# Substitutions in a nanobody against a Chitinophagaceae anti-sigma factor

Target, an anti-sigma factor from Chitinophagaceae: MYNYTPEDLLRFLYHEMNVEDARSLESELSRDWSLREKLAVLKSAQERLNGAMESPRTEVVLNILKYAAATSAQNA

Starting nanobody: QVQLQESGGGLVQAGGSLRLSCAASGRTDLLSLMGWFRQAPGKEREFVAAINLDGGSTKYVDSVKGRFTISRDNSKNTVYLEMNSLKPEDTAVYYCGAKFSSSLNDLEAGSFPYWGQGTQVTVSS

The modelled site was mostly helical, with target H15 in a loop. The binder's CDR3 lay across target F12, H15, R23, E26, L29, S30 and R36, while CDR1 reached R36, E37, A40 and K43, and CDR2 also met K43. Numbering is sequential along each chain, with no antibody scheme.

All structures and binding effects here were predicted, not measured. Each step modified the incumbent, the best design so far, and was compared with it.

## Step 1: L31V and F100N

Binder L31 grazed target K43, while F100 lay against F12, E26, L29, S30 and R36, its backbone hydrogen-bonded to E26. The variant showed a large loss in predicted affinity and was dropped. It could not be placed reliably. Losing the aromatic ring is a plausible cause, though L31V may have contributed.

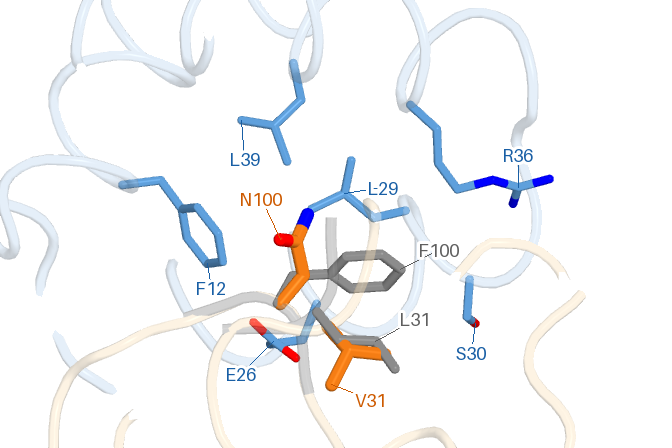
F100N and L31V overlaid on the earlier pose near target F12, E26 and R36, with old side chains gray, new ones orange and target residues blue. Each close-up shows one of several predicted models, with close polar atoms joined by dashes; the text follows the consensus of the predictions, so the two can differ.

## Step 2: S32G

Binder S32 hydrogen-bonded to target K43. With glycine, the interface was predicted to bind better, and the variant became the incumbent. G32 only brushed K43, but binder P113 gained contact with target E26. Removing the side chain may have let the loops settle more favorably.

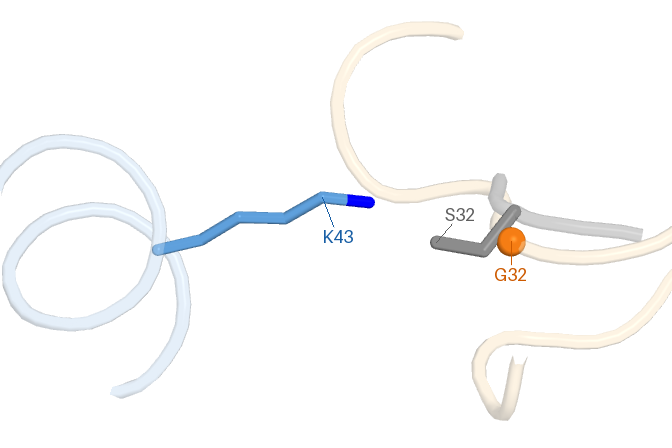
S32G beside target K43.

## Step 3: S103A and P113T

Binder S103 rested on target H15 and made a backbone hydrogen bond to it, while P113 touched E26 and S30. The modelled effect on binding was positive, and both substitutions were kept.

A103 preserved the H15 contacts and T113 hydrogen-bonded to E26, while binder E108 and Y114 eased away from target R23 and S30, respectively. Threonine offers a hydroxyl that proline lacks, which may suit the carboxylate, but neither substitution was tested alone.

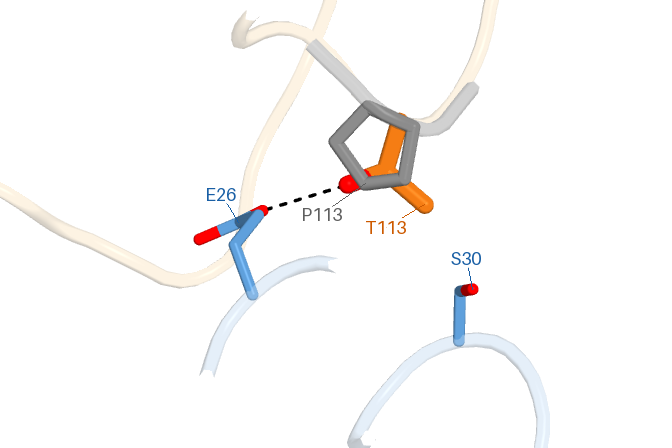
P113T beside target E26 and S30.

## Step 4: F100W

Binder F100 occupied the patch formed by target F12, E26, L29, S30 and R36. Tryptophan brought a large loss in computed affinity and was rejected. It touched the same residues, but binder L30 lost a backbone hydrogen bond to target K43. The bigger ring may have shifted the binder enough to disturb CDR1.

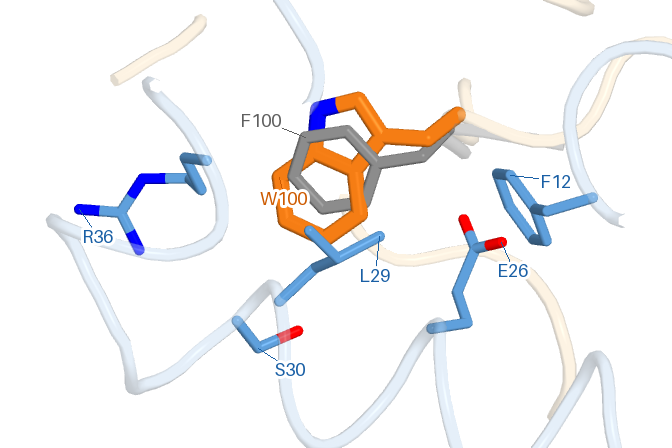
F100W among target F12, E26, L29, S30 and R36.

## Step 5: D54S

Binder D54 formed a salt bridge with target K43 but also sat near the like-charged E47. The variant was predicted to bind about the same, so D54 stayed. Serine made no lasting contact, and binder D29 gained a backbone hydrogen bond to K43. Lost attraction and relieved repulsion may have roughly cancelled.

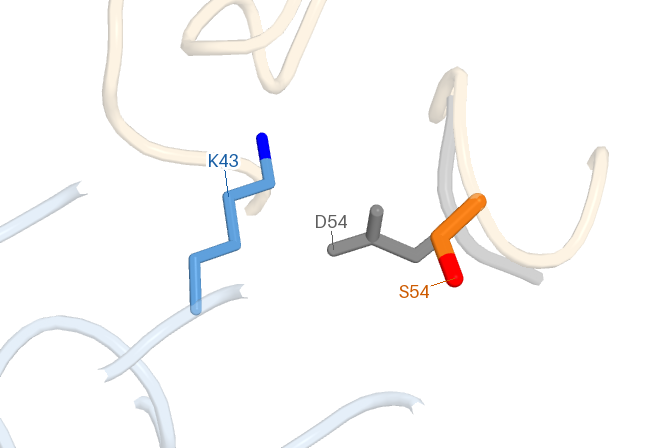
D54S near target K43.

## Step 6: K99W

Binder K99 leaned on target E26. The predicted effect of tryptophan was strongly negative, and lysine was retained. No dependable pose emerged. A rigid, neutral ring probably suited this acidic neighborhood less well than a flexible, positive chain.

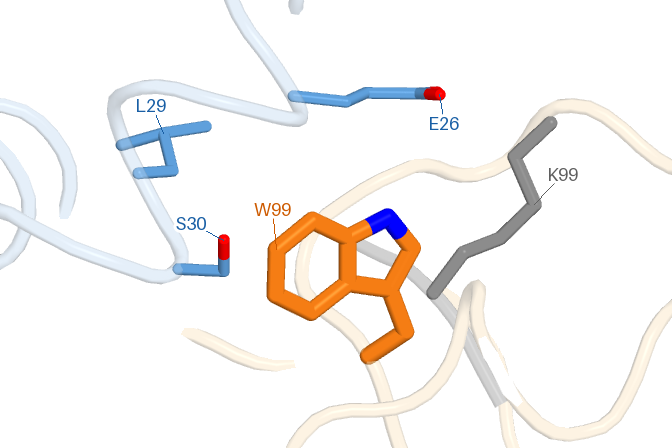
K99W near target E26, L29 and S30.

## Step 7: S101K and N105L

Binder S101 touched target F12 and hydrogen-bonded through its backbone to E26, whereas N105 skimmed V19. Together the substitutions caused a steep loss in modelled affinity and were discarded. The pose became uncertain. Lysine may have been too long for the space by F12, but its effect could not be separated from that of N105L.

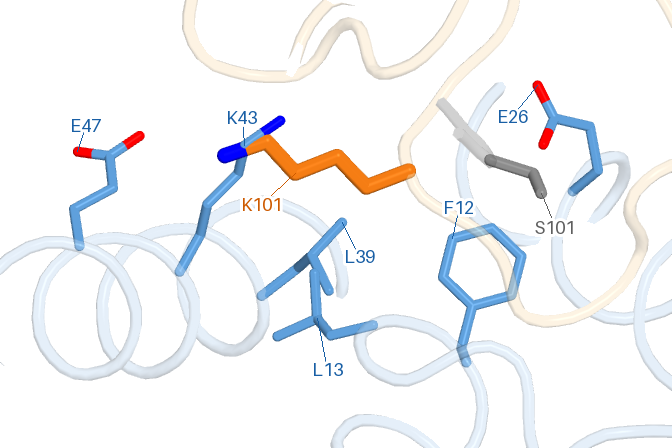
S101K overlaid on the earlier pose near target F12, E26 and K43.

## Step 8: S102L and E108T

Binder S102 hydrogen-bonded to target H15, and E108 had only marginal contact with R23. This variant was predicted to bind far worse and was set aside. It had no convincing pose. Leucine cannot replace serine's hydrogen bond, and threonine removes a negative charge near R23, so either could have mattered.

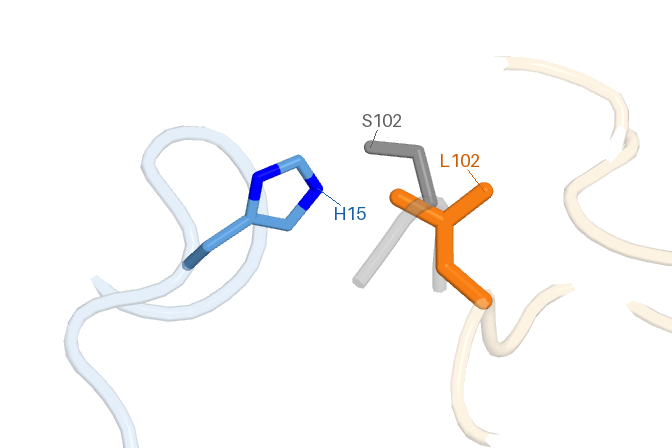
S102L beside target H15.

## Step 9: S101N

Binder S101 still met target F12 and, through its backbone, E26. Asparagine had a positive effect on predicted binding and joined the incumbent. The contacts were unchanged, so they do not explain the gain. A compact, neutral amide may simply have filled the space better.

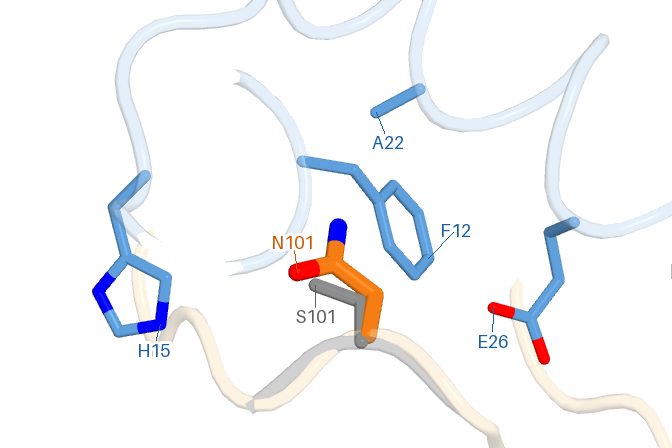
S101N among target F12, H15, A22 and E26.

## Step 10: D106S

Binder D106 sat against target V19 and formed a salt bridge with R23. Serine gave a large loss in computed affinity and was not kept. The bridge vanished and only a glancing contact with V19 remained. This charge pair probably helped secure CDR3, and unlike D54, D106 had no evident repulsion to offset its benefit.

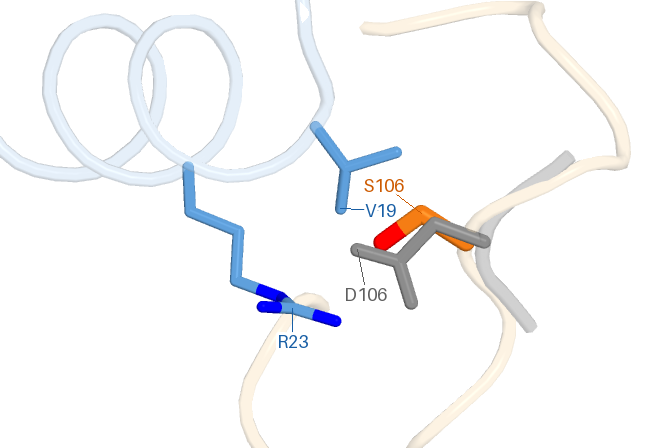
D106S beside target V19 and R23.

## Step 11: K99R

Binder K99 lay against target E26. With arginine, the interface was expected to bind no differently, and the incumbent stood. R99 kept that contact, although binder S111 slipped off target R23. Given the tryptophan result, a long, positive side chain appeared to suit this position.

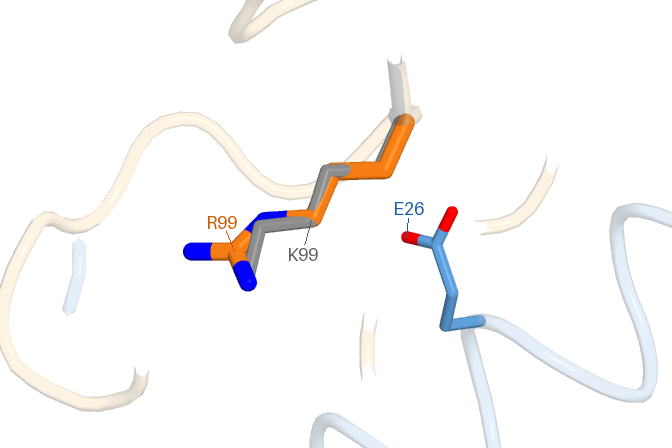
K99R beside target E26.

## Step 12: S111A

Binder S111 rested on target R23. The modelled effect of alanine was neutral, and it was not adopted. A111 only grazed R23 and E26, and binder K99 lost its packing against E26. Neither the hydroxyl nor that particular packing seemed essential.

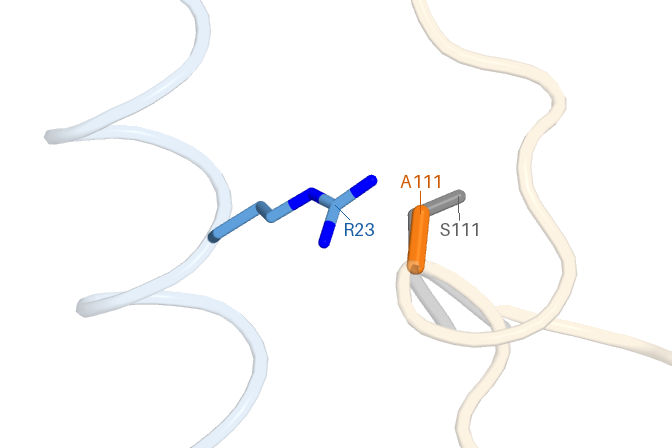
S111A beside target R23.

## Step 13: L30G and G32S

Binder L30 covered target R36, L39 and A40 and made a backbone hydrogen bond to K43, which G32 brushed. The pair produced a large loss in predicted affinity and was rejected.

G30 made only faint contacts, while S32 regained its hydrogen bond to K43. Binder R27 also met target W33, and binder Y114 hydrogen-bonded to R36. Losing leucine's hydrophobic packing probably hurt, but the variant also undid the favorable S32G, so L30G cannot take all the blame.

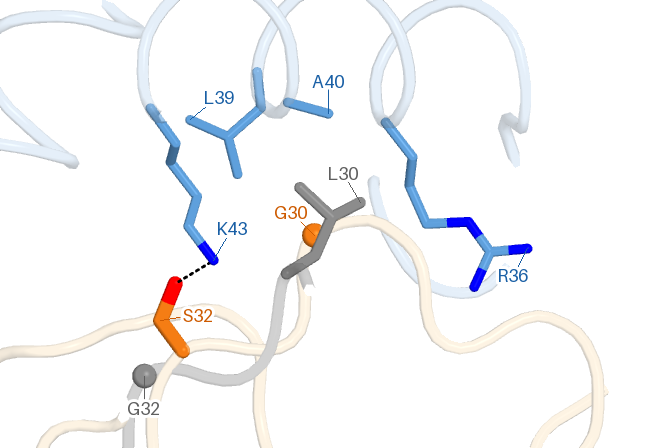
L30G and G32S near target R36, L39, A40 and K43.

## Step 14: S102Q

Binder S102 made a hydrogen bond to target H15. The glutamine variant was predicted to bind much worse, so serine stayed.

Q102 both hydrogen-bonded to H15 and pressed against it. Binder D29 added a backbone hydrogen bond to target K43, and E108 a salt bridge to R23, but A103 lost its backbone bond to H15. A longer side chain may have pushed the loop out of position, which would also fit the leucine variant.

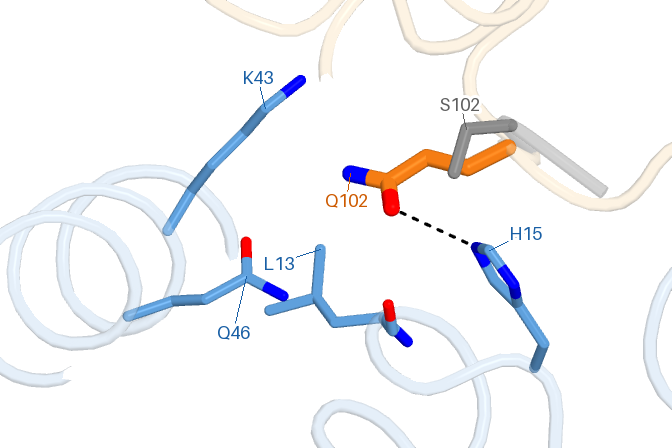
S102Q among target L13, H15, K43 and Q46.

## Step 15: L31Y and D54W

Binder L31 now made a backbone hydrogen bond to target K43, and D54 paired with K43 close to E47. The computed effect on binding was strongly negative, and both were discarded. No reliable pose was found. Since D54S was tolerated, aromatic bulk at either position seems a likelier cause than the lost charge.

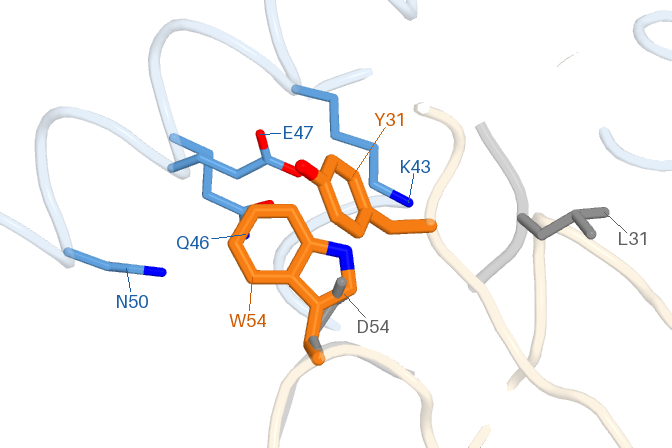
D54W and L31Y overlaid on the earlier pose near target K43, Q46, E47 and N50.

## Step 16: N101E

Binder N101 touched target F12, with its backbone bonded to E26. Glutamate caused a large loss in modelled affinity and was dropped. Those contacts survived, but binder A103 again lost its backbone bond to target H15. Extra length, or negative charge near E26, may have displaced the loop.

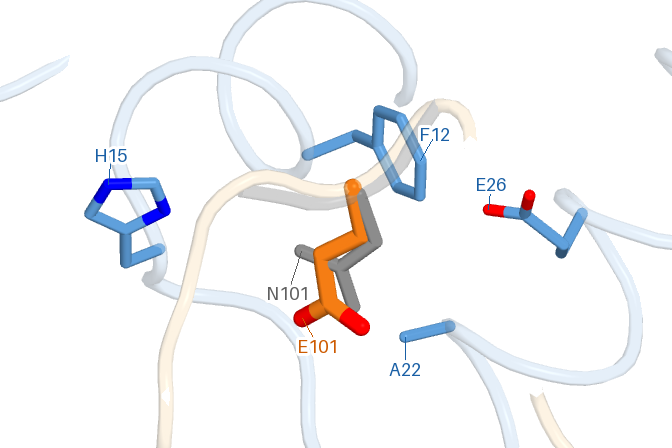
N101E among target F12, H15, A22 and E26.

## Step 17: R27K

Binder R27 formed a salt bridge with target E37. The lysine variant was predicted to bind about as well, leaving the incumbent in place. K27 had no stable contact, and binder L30 lost its backbone bond to target K43. Neither interaction appeared critical, which also suggests that losing the L30 bond did not by itself explain F100W.

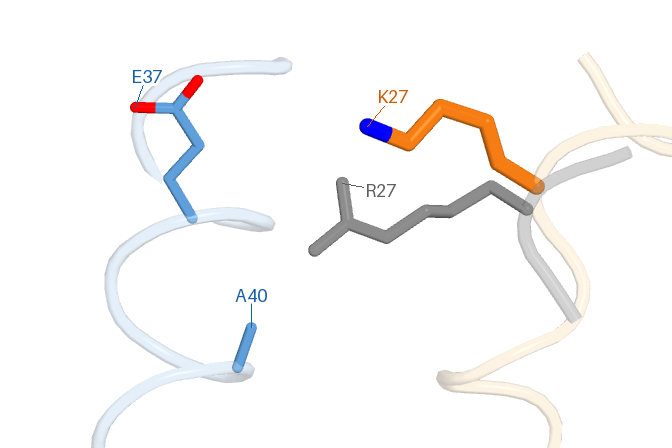
R27K near target E37 and A40.

## Step 18: D29S and K99R

Binder D29 lightly touched target A40 and K43, and K99 lay on E26. The predicted effect was neutral, and neither was carried forward. S29 skimmed K43 and R99 stayed on E26. Binder E108 gained a salt bridge to target R23, while the R27 bridge to E37 and the S111 contact with R23 disappeared. These shifts may have balanced out.

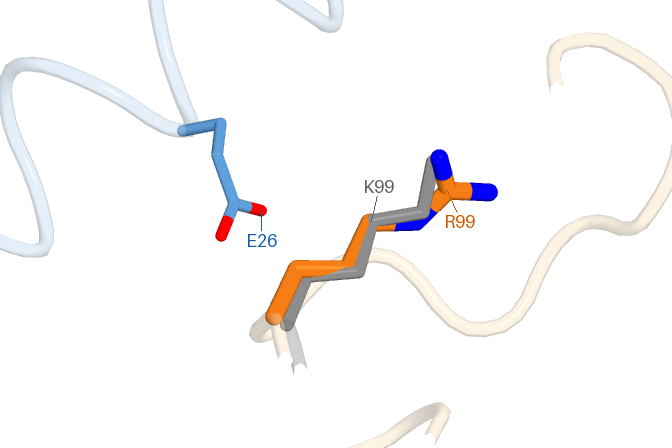
K99R beside target E26.

## The resulting design

The best design was the step 9 variant, carrying S32G, S103A, P113T and S101N. It had a confidently modelled interface and was predicted to bind far better than the start.

Final sequence: QVQLQESGGGLVQAGGSLRLSCAASGRTDLLGLMGWFRQAPGKEREFVAAINLDGGSTKYVDSVKGRFTISRDNSKNTVYLEMNSLKPEDTAVYYCGAKFNSALNDLEAGSFTYWGQGTQVTVSS

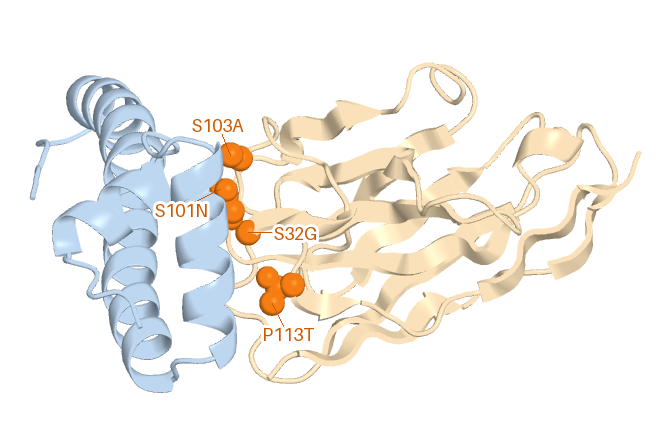
The final complex, with the target pale blue, the binder pale orange and side chains that differ from the start shown as orange spheres.

## What this target wants

The predictions favor a closely fitted CDR3. They support phenylalanine at binder position 100, on the patch around target F12 and L29, and a compact, neutral asparagine at 101. Position 102 suited a small hydrogen-bonding serine, with the backbone of 103 free to reach target H15. Aspartate at 106 was the clearest useful charge, pairing with target R23. Near target E26, the models favor lysine or arginine at 99 and possibly threonine at 113.

In CDR1 they favor glycine at 32 and, less certainly, leucine at 30 against target L39 and A40. The salt bridges from binder R27 and D54 looked dispensable.

The predictions argue against tryptophan at 99 or 100, long charged residues at 101, larger side chains at 102, and aromatics at 31 and 54 together. Extra contacts did not ensure better predicted binding when the loop's fit against H15 was disturbed.